Interviewer: The target is a helix-turn-helix transcriptional regulator from Gammaproteobacteria, with this sequence: MSNLQQPTLAVDRIISRAEFRSLTGISRTTEWRLSQKGLLPDCVIIDNVNLGYRESSYGIWLDKNSFAA

The starting antibody Fv is: VH: QVQLVQSGAEVKKPGASVKVSCKASGYTFRYYPIHWVRQAPGQGLEWMGRILPLGGRTKYAPRLQDRVTMTRDTSTSTVYMELSSLRSEDTAVYYCARLPNIKEDYWGQGTTVTVSS VL: DVVMTQSPLSLPVTLGQPASISCKSSQSLLNKRGFMALNWFQQRPGQSPRRLIYWASNRASGVPDRFSGSGSGTDFTLKISRVEAEDVGVYYCMQSVQLPPTFGQGTRLEIK

Folding the sequences together gives this model.
Amino acid sequence: MSNLQQPTLAVDRIISRAEFRSLTGISRTTEWRLSQKGLLPDCVIIDNVNLGYRESSYGIWLDKNSFAA
Amino acid sequence: QVQLVQSGAEVKKPGASVKVSCKASGYTFRYYPIHWVRQAPGQGLEWMGRILPLGGRTKYAPRLQDRVTMTRDTSTSTVYMELSSLRSEDTAVYYCARLPNIKEDYWGQGTTVTVSS
Amino acid sequence: DVVMTQSPLSLPVTLGQPASISCKSSQSLLNKRGFMALNWFQQRPGQSPRRLIYWASNRASGVPDRFSGSGSGTDFTLKISRVEAEDVGVYYCMQSVQLPPTFGQGTRLEIK
Repeated sequence: MSNLQQPTLAVDRIISRAEFRSLTGISRTTEWRLSQKGLLPDCVIIDNVNLGYRESSYGIWLDKNSFAA
Repeated sequence: QVQLVQSGAEVKKPGASVKVSCKASGYTFRYYPIHWVRQAPGQGLEWMGRILPLGGRTKYAPRLQDRVTMTRDTSTSTVYMELSSLRSEDTAVYYCARLPNIKEDYWGQGTTVTVSS
Repeated sequence: DVVMTQSPLSLPVTLGQPASISCKSSQSLLNKRGFMALNWFQQRPGQSPRRLIYWASNRASGVPDRFSGSGSGTDFTLKISRVEAEDVGVYYCMQSVQLPPTFGQGTRLEIK
């Protein structure tokens, strides 16, 4: 029985935008278009710079989107 | 280089279970879904389900969800597919595949499971 | 489930000539991200499948440019501009717009 969740601080690194594109195979242009539609994982923005995506958000996004290419 | 290496062929009787392994190497295991697809002799492809190593979450084909279980072991970069209550129509080649990169995919070599009395 | 129907199921072709395979879906394959979630796979004799085309018309890495995909909505086509000996095998379309992903019956391409 496994009911405990890990604290986000322990495992929740930032996947850079370049790494995200490598993992998913999408182009910069596709990434931009999807961001305009709110169809990417939640991202980390500091001082108007998109630093990438939290690992936990990537996992949730994959679960919603990953039974197909 | 990415490789998916599957366990060897199995011969089973009706009503038994089978557990097929798929060992991944050459990439960061946790970030890519692994899918299972089977192919009966002389027939087409059937999607069975997929597992996300990141978190272990699964989705299964509704036809199979009562009989299929997928698990992973992150320490060995291995995914397992177990199919229970086997029938003769479960005789097939079972493939694991890494499909998250839309530009390329990687497939295991296939595992033949034969269900006969 | 979304039903995927391929035609023809058997396709004998002369070397160097074009080939065309049709795939029709029981409902639109336009996904929420704006892509036609239609894939084409090739399975050579004795081998695992491999992806040729994603999003209806994009070639996967390493796929020769003689392969092209087209179509939208419910009607899709895979074309091979000049068939080569290594193109022998079975071709499958697959939808990925909804769970479960489903495949067409396959089209067996052979050299006559």

Where is the site?

Designer: It is mostly helical, around Leu23, Leu34 and Glu55 to Lys64, with loop residues including Arg13 and the Asn65 to Ala69 tail. Target residues go unprefixed; H: and L: mark the antibody's heavy and light chains, each numbered sequentially. However plausible, all structures and binding effects here are computed, not measured.

Interviewer: The start is our working design. H:Tyr31 hydrogen-bonds to Arg13, Glu55 and Tyr58 and lies against Leu23. Does H:p.Tyr31Ile raise binding?

Designer: It doesn't; predicted binding falls sharply. No reliable pose emerges, but isoleucine probably cannot replace the ring and hydroxyl.

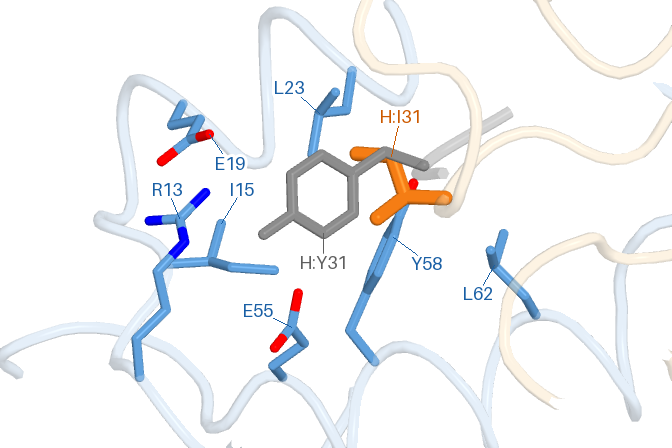
H:p.Tyr31Ile is overlaid on the earlier pose near Arg13, Glu55 and Tyr58, with the old side chain gray, the new orange and target residues blue. The close-ups each come from a single predicted structure, whose polar contacts are dashed; some don't hold up in repeat predictions, and the text doesn't count them.

Interviewer: H:Tyr32 touches Leu23, and L:Pro101 touches Phe67. Is H:p.Tyr32Lys with L:p.Pro101Leu tighter, looser or the same?

Designer: Looser, as modelled. Lysine keeps Leu23, leucine only grazes Phe67, and H:Arg50 loses its hydrogen bond to Asp63's backbone. Either edit could be responsible.

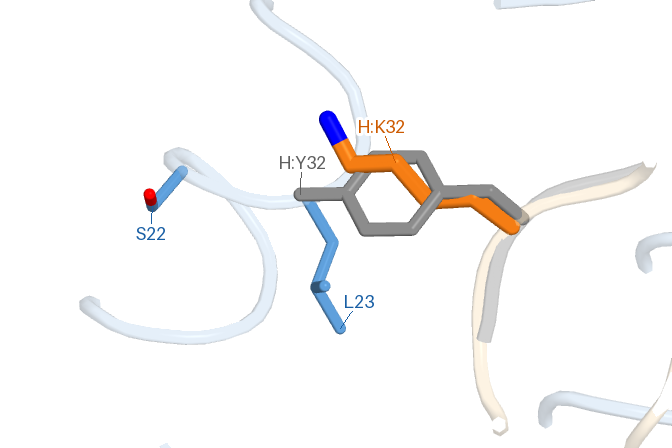
H:p.Tyr32Lys is shown with Ser22 and Leu23.

Interviewer: L:Trp55 just brushes Ala69. How does L:p.Trp55Phe rank against the working design?

Designer: Level in predicted binding, so it isn't kept. Phenylalanine makes no lasting contact, suggesting this ring contributes little here.

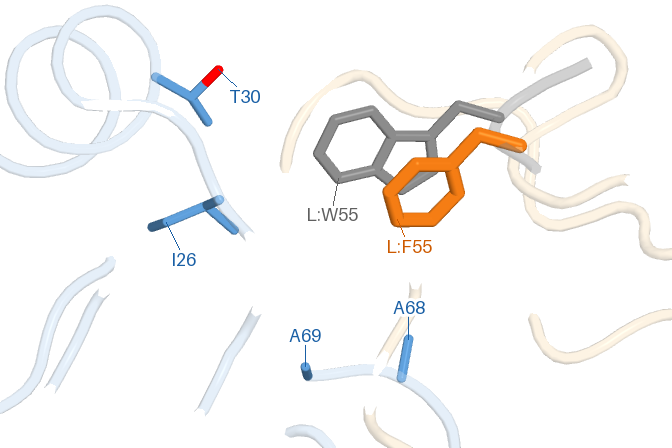
L:p.Trp55Phe is shown with Ile26, Thr30 and Ala69.

Interviewer: Does L:p.Pro101Leu alone, replacing the proline against Phe67, raise binding?

Designer: It doesn't; predicted binding is flat. Leucine has no steady partner, though neighbors gain contacts with Ser66, perhaps compensating. That points to H:p.Tyr32Lys in the earlier pair's decline.

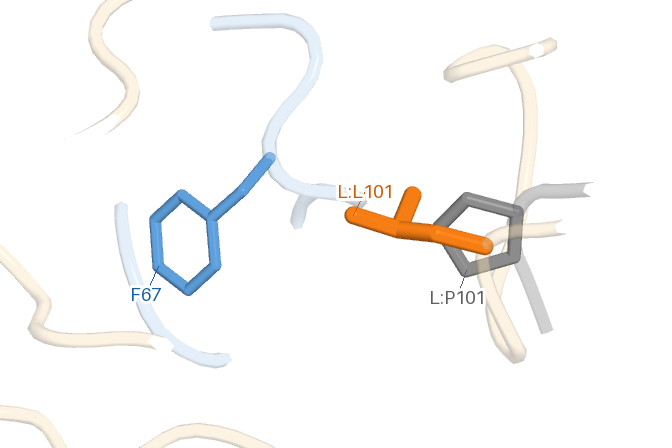
L:p.Pro101Leu is shown with Phe67.

Interviewer: H:Arg57 forms a salt bridge with Asp63, while L:Arg33 rests on Leu34, Leu39 and Asn65. What is the verdict on H:p.Arg57Glu with L:p.Arg33His?

Designer: Far looser by prediction, with no trustworthy pose. Glutamate may repel Asp63, but the histidine's share is unknown.

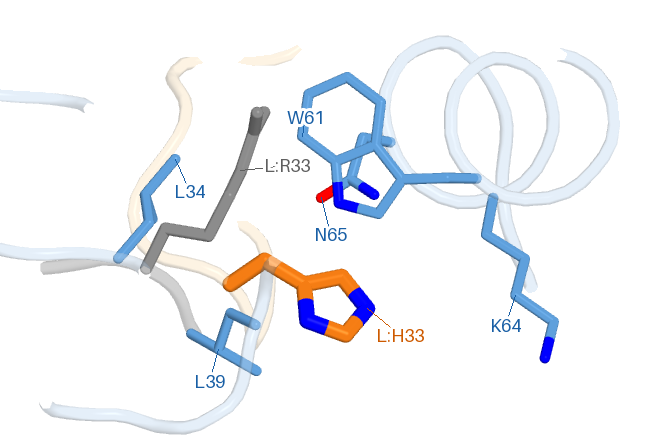
L:p.Arg33His is shown with Leu34, Leu39 and Asn65.

Interviewer: H:Ile102 contacts Gly25, Ile26 and Ala69; H:Lys103 skims Gly25. Where does H:p.Ile102Asn with H:p.Lys103Gln rank?

Designer: About level, as computed. Asparagine retains only Gly25, while glutamine hydrogen-bonds to Ser22's backbone, possibly offsetting the lost packing.

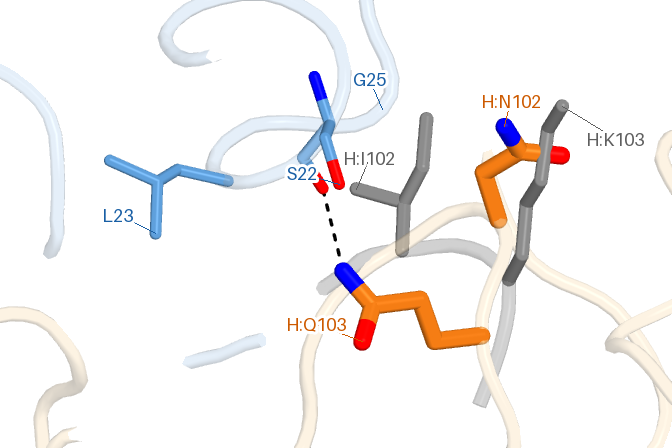
H:p.Ile102Asn and H:p.Lys103Gln appear near Ser22 and Gly25, with the old binder overlaid on the new pose.

Interviewer: H:Arg50 has a salt bridge to Asp63 and hydrogen bonds to its backbone and Ser66. Does H:p.Arg50Leu, with H:p.Tyr31His at the Arg13 and Glu55 contact, raise binding?

Designer: No, expected binding drops steeply. The pose is uncertain, but two hydrogen-bond networks are probably disrupted.

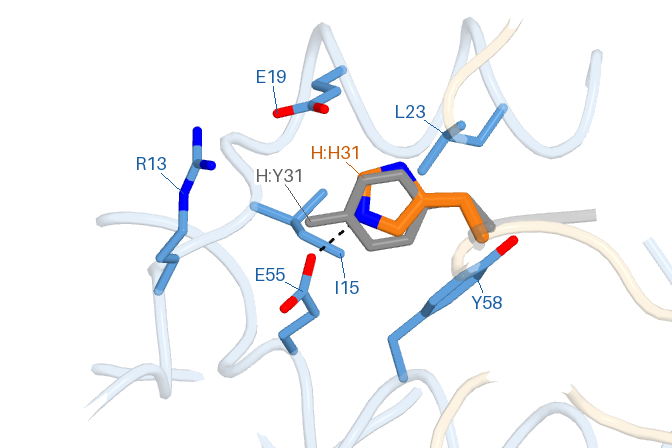
H:p.Tyr31His is shown with Arg13, Glu55 and Tyr58.

Interviewer: And H:p.Arg50Leu alone, at Asp63 and Ser66: tighter, looser or the same?

Designer: Much looser in the model. Leucine touches Phe67, and H:Lys59 picks up a salt bridge to Asp63, but apparently neither replaces arginine's hydrogen bonds. The start remains the working design.

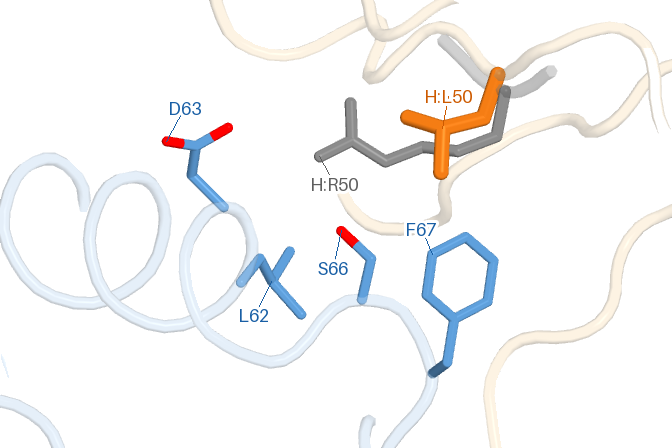
H:p.Arg50Leu is shown with Asp63, Ser66 and Phe67.

Interviewer: How does L:p.Arg33Phe rank, replacing the arginine against Leu34, Leu39 and Asn65?

Designer: Above the working design in predicted binding, and it carries forward. Phenylalanine keeps those contacts and adds Trp61; this largely hydrophobic patch probably prefers a ring to a charge. Hydrogen bonds also appear from L:Lys32 to Asn65 and from H:Asn101 to Ser22's backbone.

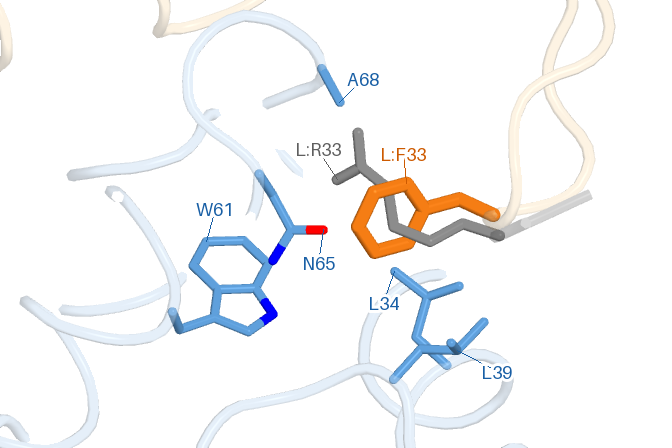
L:p.Arg33Phe is shown with Leu34, Leu39, Trp61 and Asn65.

Interviewer: H:Asn101 now bonds to the backbones of Ser22 and Leu23, and H:Tyr31 still engages Arg13, Glu55 and Tyr58. Does H:p.Tyr31Ile with H:p.Asn101Ile raise binding?

Designer: It doesn't; computed binding is far weaker. H:Ile31 touches only Leu23 and Glu55, H:Ile101 meets Trp61, and both positions lose their hydrogen bonds. Given its earlier effect, removing the tyrosine could be enough.

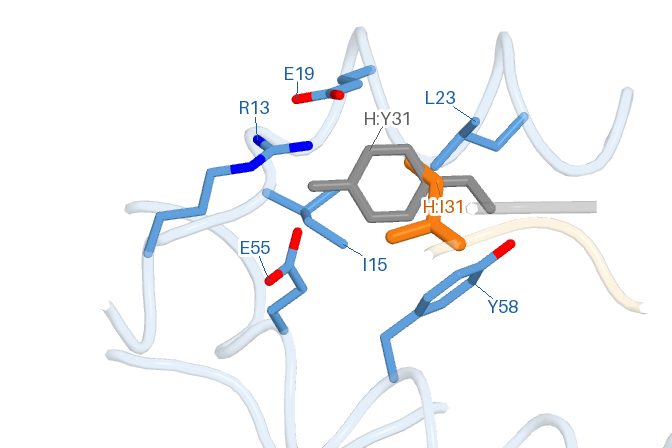
H:p.Tyr31Ile is shown with Arg13, Leu23 and Glu55.

Interviewer: H:Leu54 leans on Glu55; H:Ile102 touches Gly25 and bonds backbone to backbone with Thr24. What is your verdict on H:p.Leu54Phe with H:p.Ile102Ser?

Designer: Looser, by prediction. Phenylalanine adds Ser56 and Gly59, and serine still reaches Thr24 and Gly25. However, H:Asn101 loses Ser22 and Thr24, so that loop may sit less well. Neither edit is isolated.

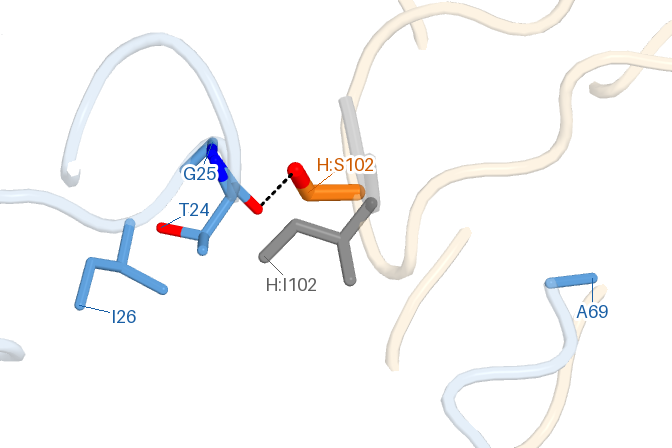
H:p.Ile102Ser is shown with Thr24, Gly25 and Ile26.

Interviewer: H:Pro33 touches Leu62, and H:Arg57 pairs with Asp63. Where does H:p.Pro33Leu with H:p.Arg57Tyr rank?

Designer: Higher in modelled binding, so both join the working design. Leucine contacts Leu62 and Ser66, while tyrosine covers Gly59 and Asp63. Glycine leaves room for a ring against the helix, and the pair's broader packing may outweigh the lost salt bridge.

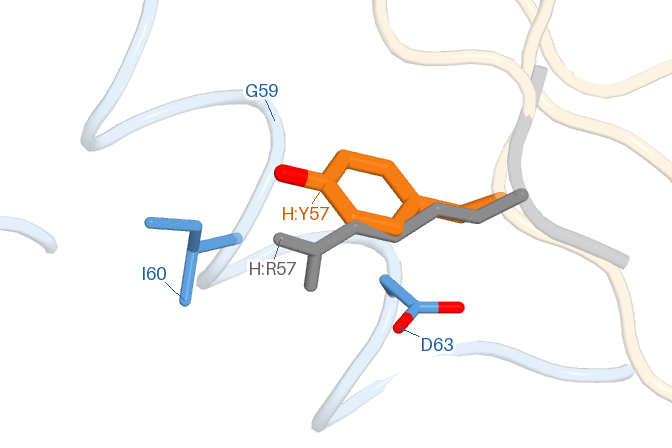
H:p.Arg57Tyr is shown with Gly59, Ile60 and Asp63.

Interviewer: H:Pro100 grazes Leu23 and Ala69, and L:Pro101 rests on Phe67. Does H:p.Pro100Asp with L:p.Pro101Leu raise binding?

Designer: It does in the prediction, and both are kept. Aspartate hardly touches the target, while leucine meets Ala69. H:Arg50 trades its Asp63 salt bridge for a bond to Asn65's backbone, and H:Lys59 engages Asp63. The tail may settle differently, but the contacts don't clearly explain the gain, and the leucine alone was neutral in the starting design.

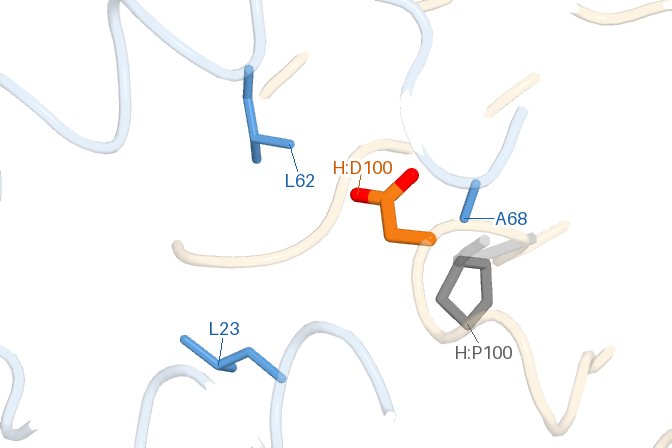
H:p.Pro100Asp is shown with Leu23, Leu62 and Ala68.

Interviewer: H:Thr58 scarcely reaches Asp63, and L:Lys32 hydrogen-bonds to Asn65. Is H:p.Thr58Ala with L:p.Lys32Glu tighter, looser or the same?

Designer: Looser, as computed. Alanine has no stable contact, and glutamate only brushes Leu39 and Asn65. The lost hydrogen bond is a plausible cause, though this variant cannot separate the edits.

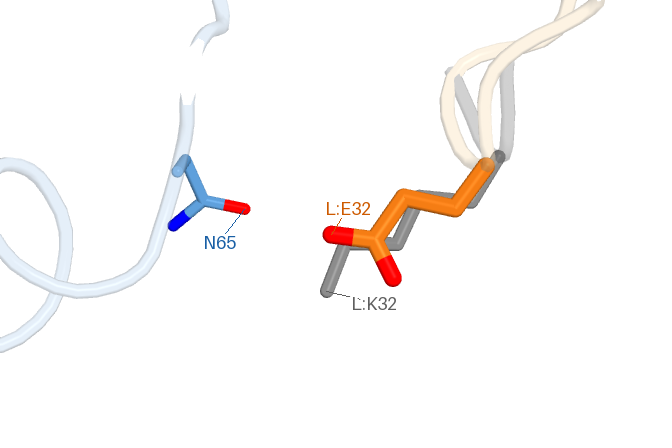
L:p.Lys32Glu is shown with Asn65.

Interviewer: H:Arg30 forms a salt bridge with Glu55, and H:Leu99 sits against Ala69. How does H:p.Arg30Tyr with H:p.Leu99Asn rank?

Designer: Below the working design in predicted binding. Tyrosine touches Glu55 without pairing its charge, and asparagine merely skims Ala68 and Ala69. Lost charge attraction and reduced nonpolar packing may both matter.

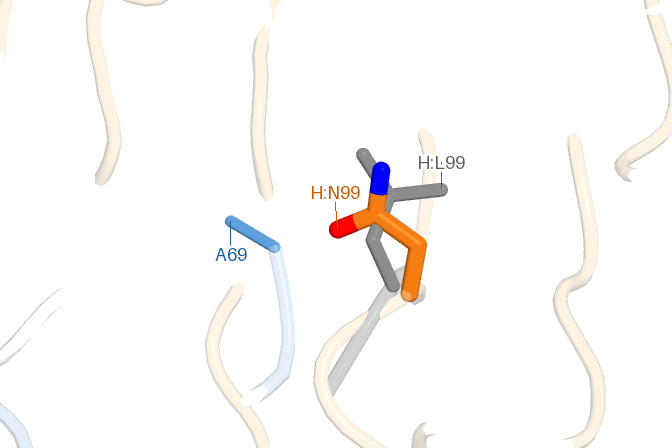
H:p.Leu99Asn is shown with Ala69.

Interviewer: L:Phe33 contacts Leu34, Leu39, Trp61, Asn65 and Phe67; L:Asn39 grazes Ala68. Does L:p.Phe33Gln with L:p.Asn39Val raise binding?

Designer: No, it lowers expected binding. Glutamine keeps only the two leucines, valine stays marginal, and L:Arg51 loses its bond to Ala68's backbone. That fits a preference for the ring, although valine may contribute.

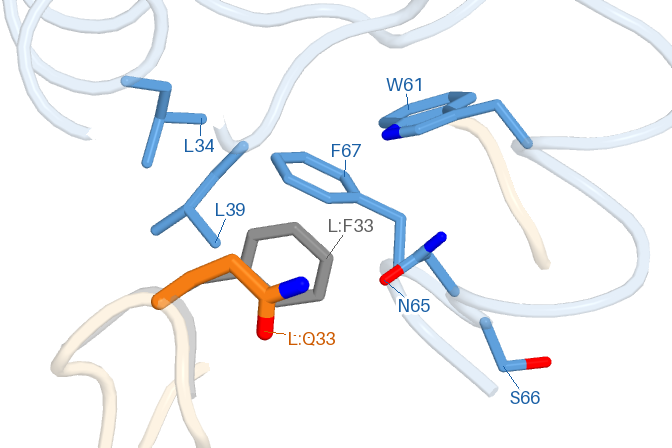
L:p.Phe33Gln is shown with Leu34, Leu39, Trp61 and Phe67.

Interviewer: Which design ranks best overall?

Designer: The one carrying L:p.Arg33Phe, H:p.Pro33Leu, H:p.Arg57Tyr, H:p.Pro100Asp and L:p.Pro101Leu. It is predicted to bind far better than the start, with a confidently modelled interface. Its sequence is: VH: QVQLVQSGAEVKKPGASVKVSCKASGYTFRYYLIHWVRQAPGQGLEWMGRILPLGGYTKYAPRLQDRVTMTRDTSTSTVYMELSSLRSEDTAVYYCARLDNIKEDYWGQGTTVTVSS VL: DVVMTQSPLSLPVTLGQPASISCKSSQSLLNKFGFMALNWFQQRPGQSPRRLIYWASNRASGVPDRFSGSGSGTDFTLKISRVEAEDVGVYYCMQSVQLPLTFGQGTRLEIK

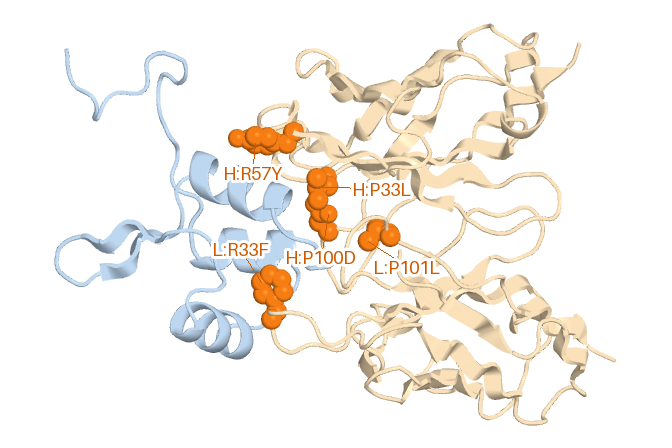
The final complex shows the target pale blue, the binder pale orange and side chains differing from the start as orange spheres.

Interviewer: What does this target want from a binder?

Designer: The predictions favor two hydrogen-bonding anchors: H:Tyr31 at Arg13 and Glu55, and H:Arg50 along the backbone around Asp63. They also favor phenylalanine at L:33, against Leu34, Leu39 and Trp61.

With less certainty, because the edits come in pairs, they favor H:Leu33 and H:Tyr57 against the helix, H:Asp100 together with L:Leu101, H:Tyr32 on Leu23, nonpolar H:Leu99 on Ala69, positive H:Arg30 by Glu55, and L:Lys32 donating a hydrogen bond to Asn65. They argue against aliphatic replacements for either anchor and, more tentatively, against polar residues at L:33 or acidic ones facing Asp63 and Asn65.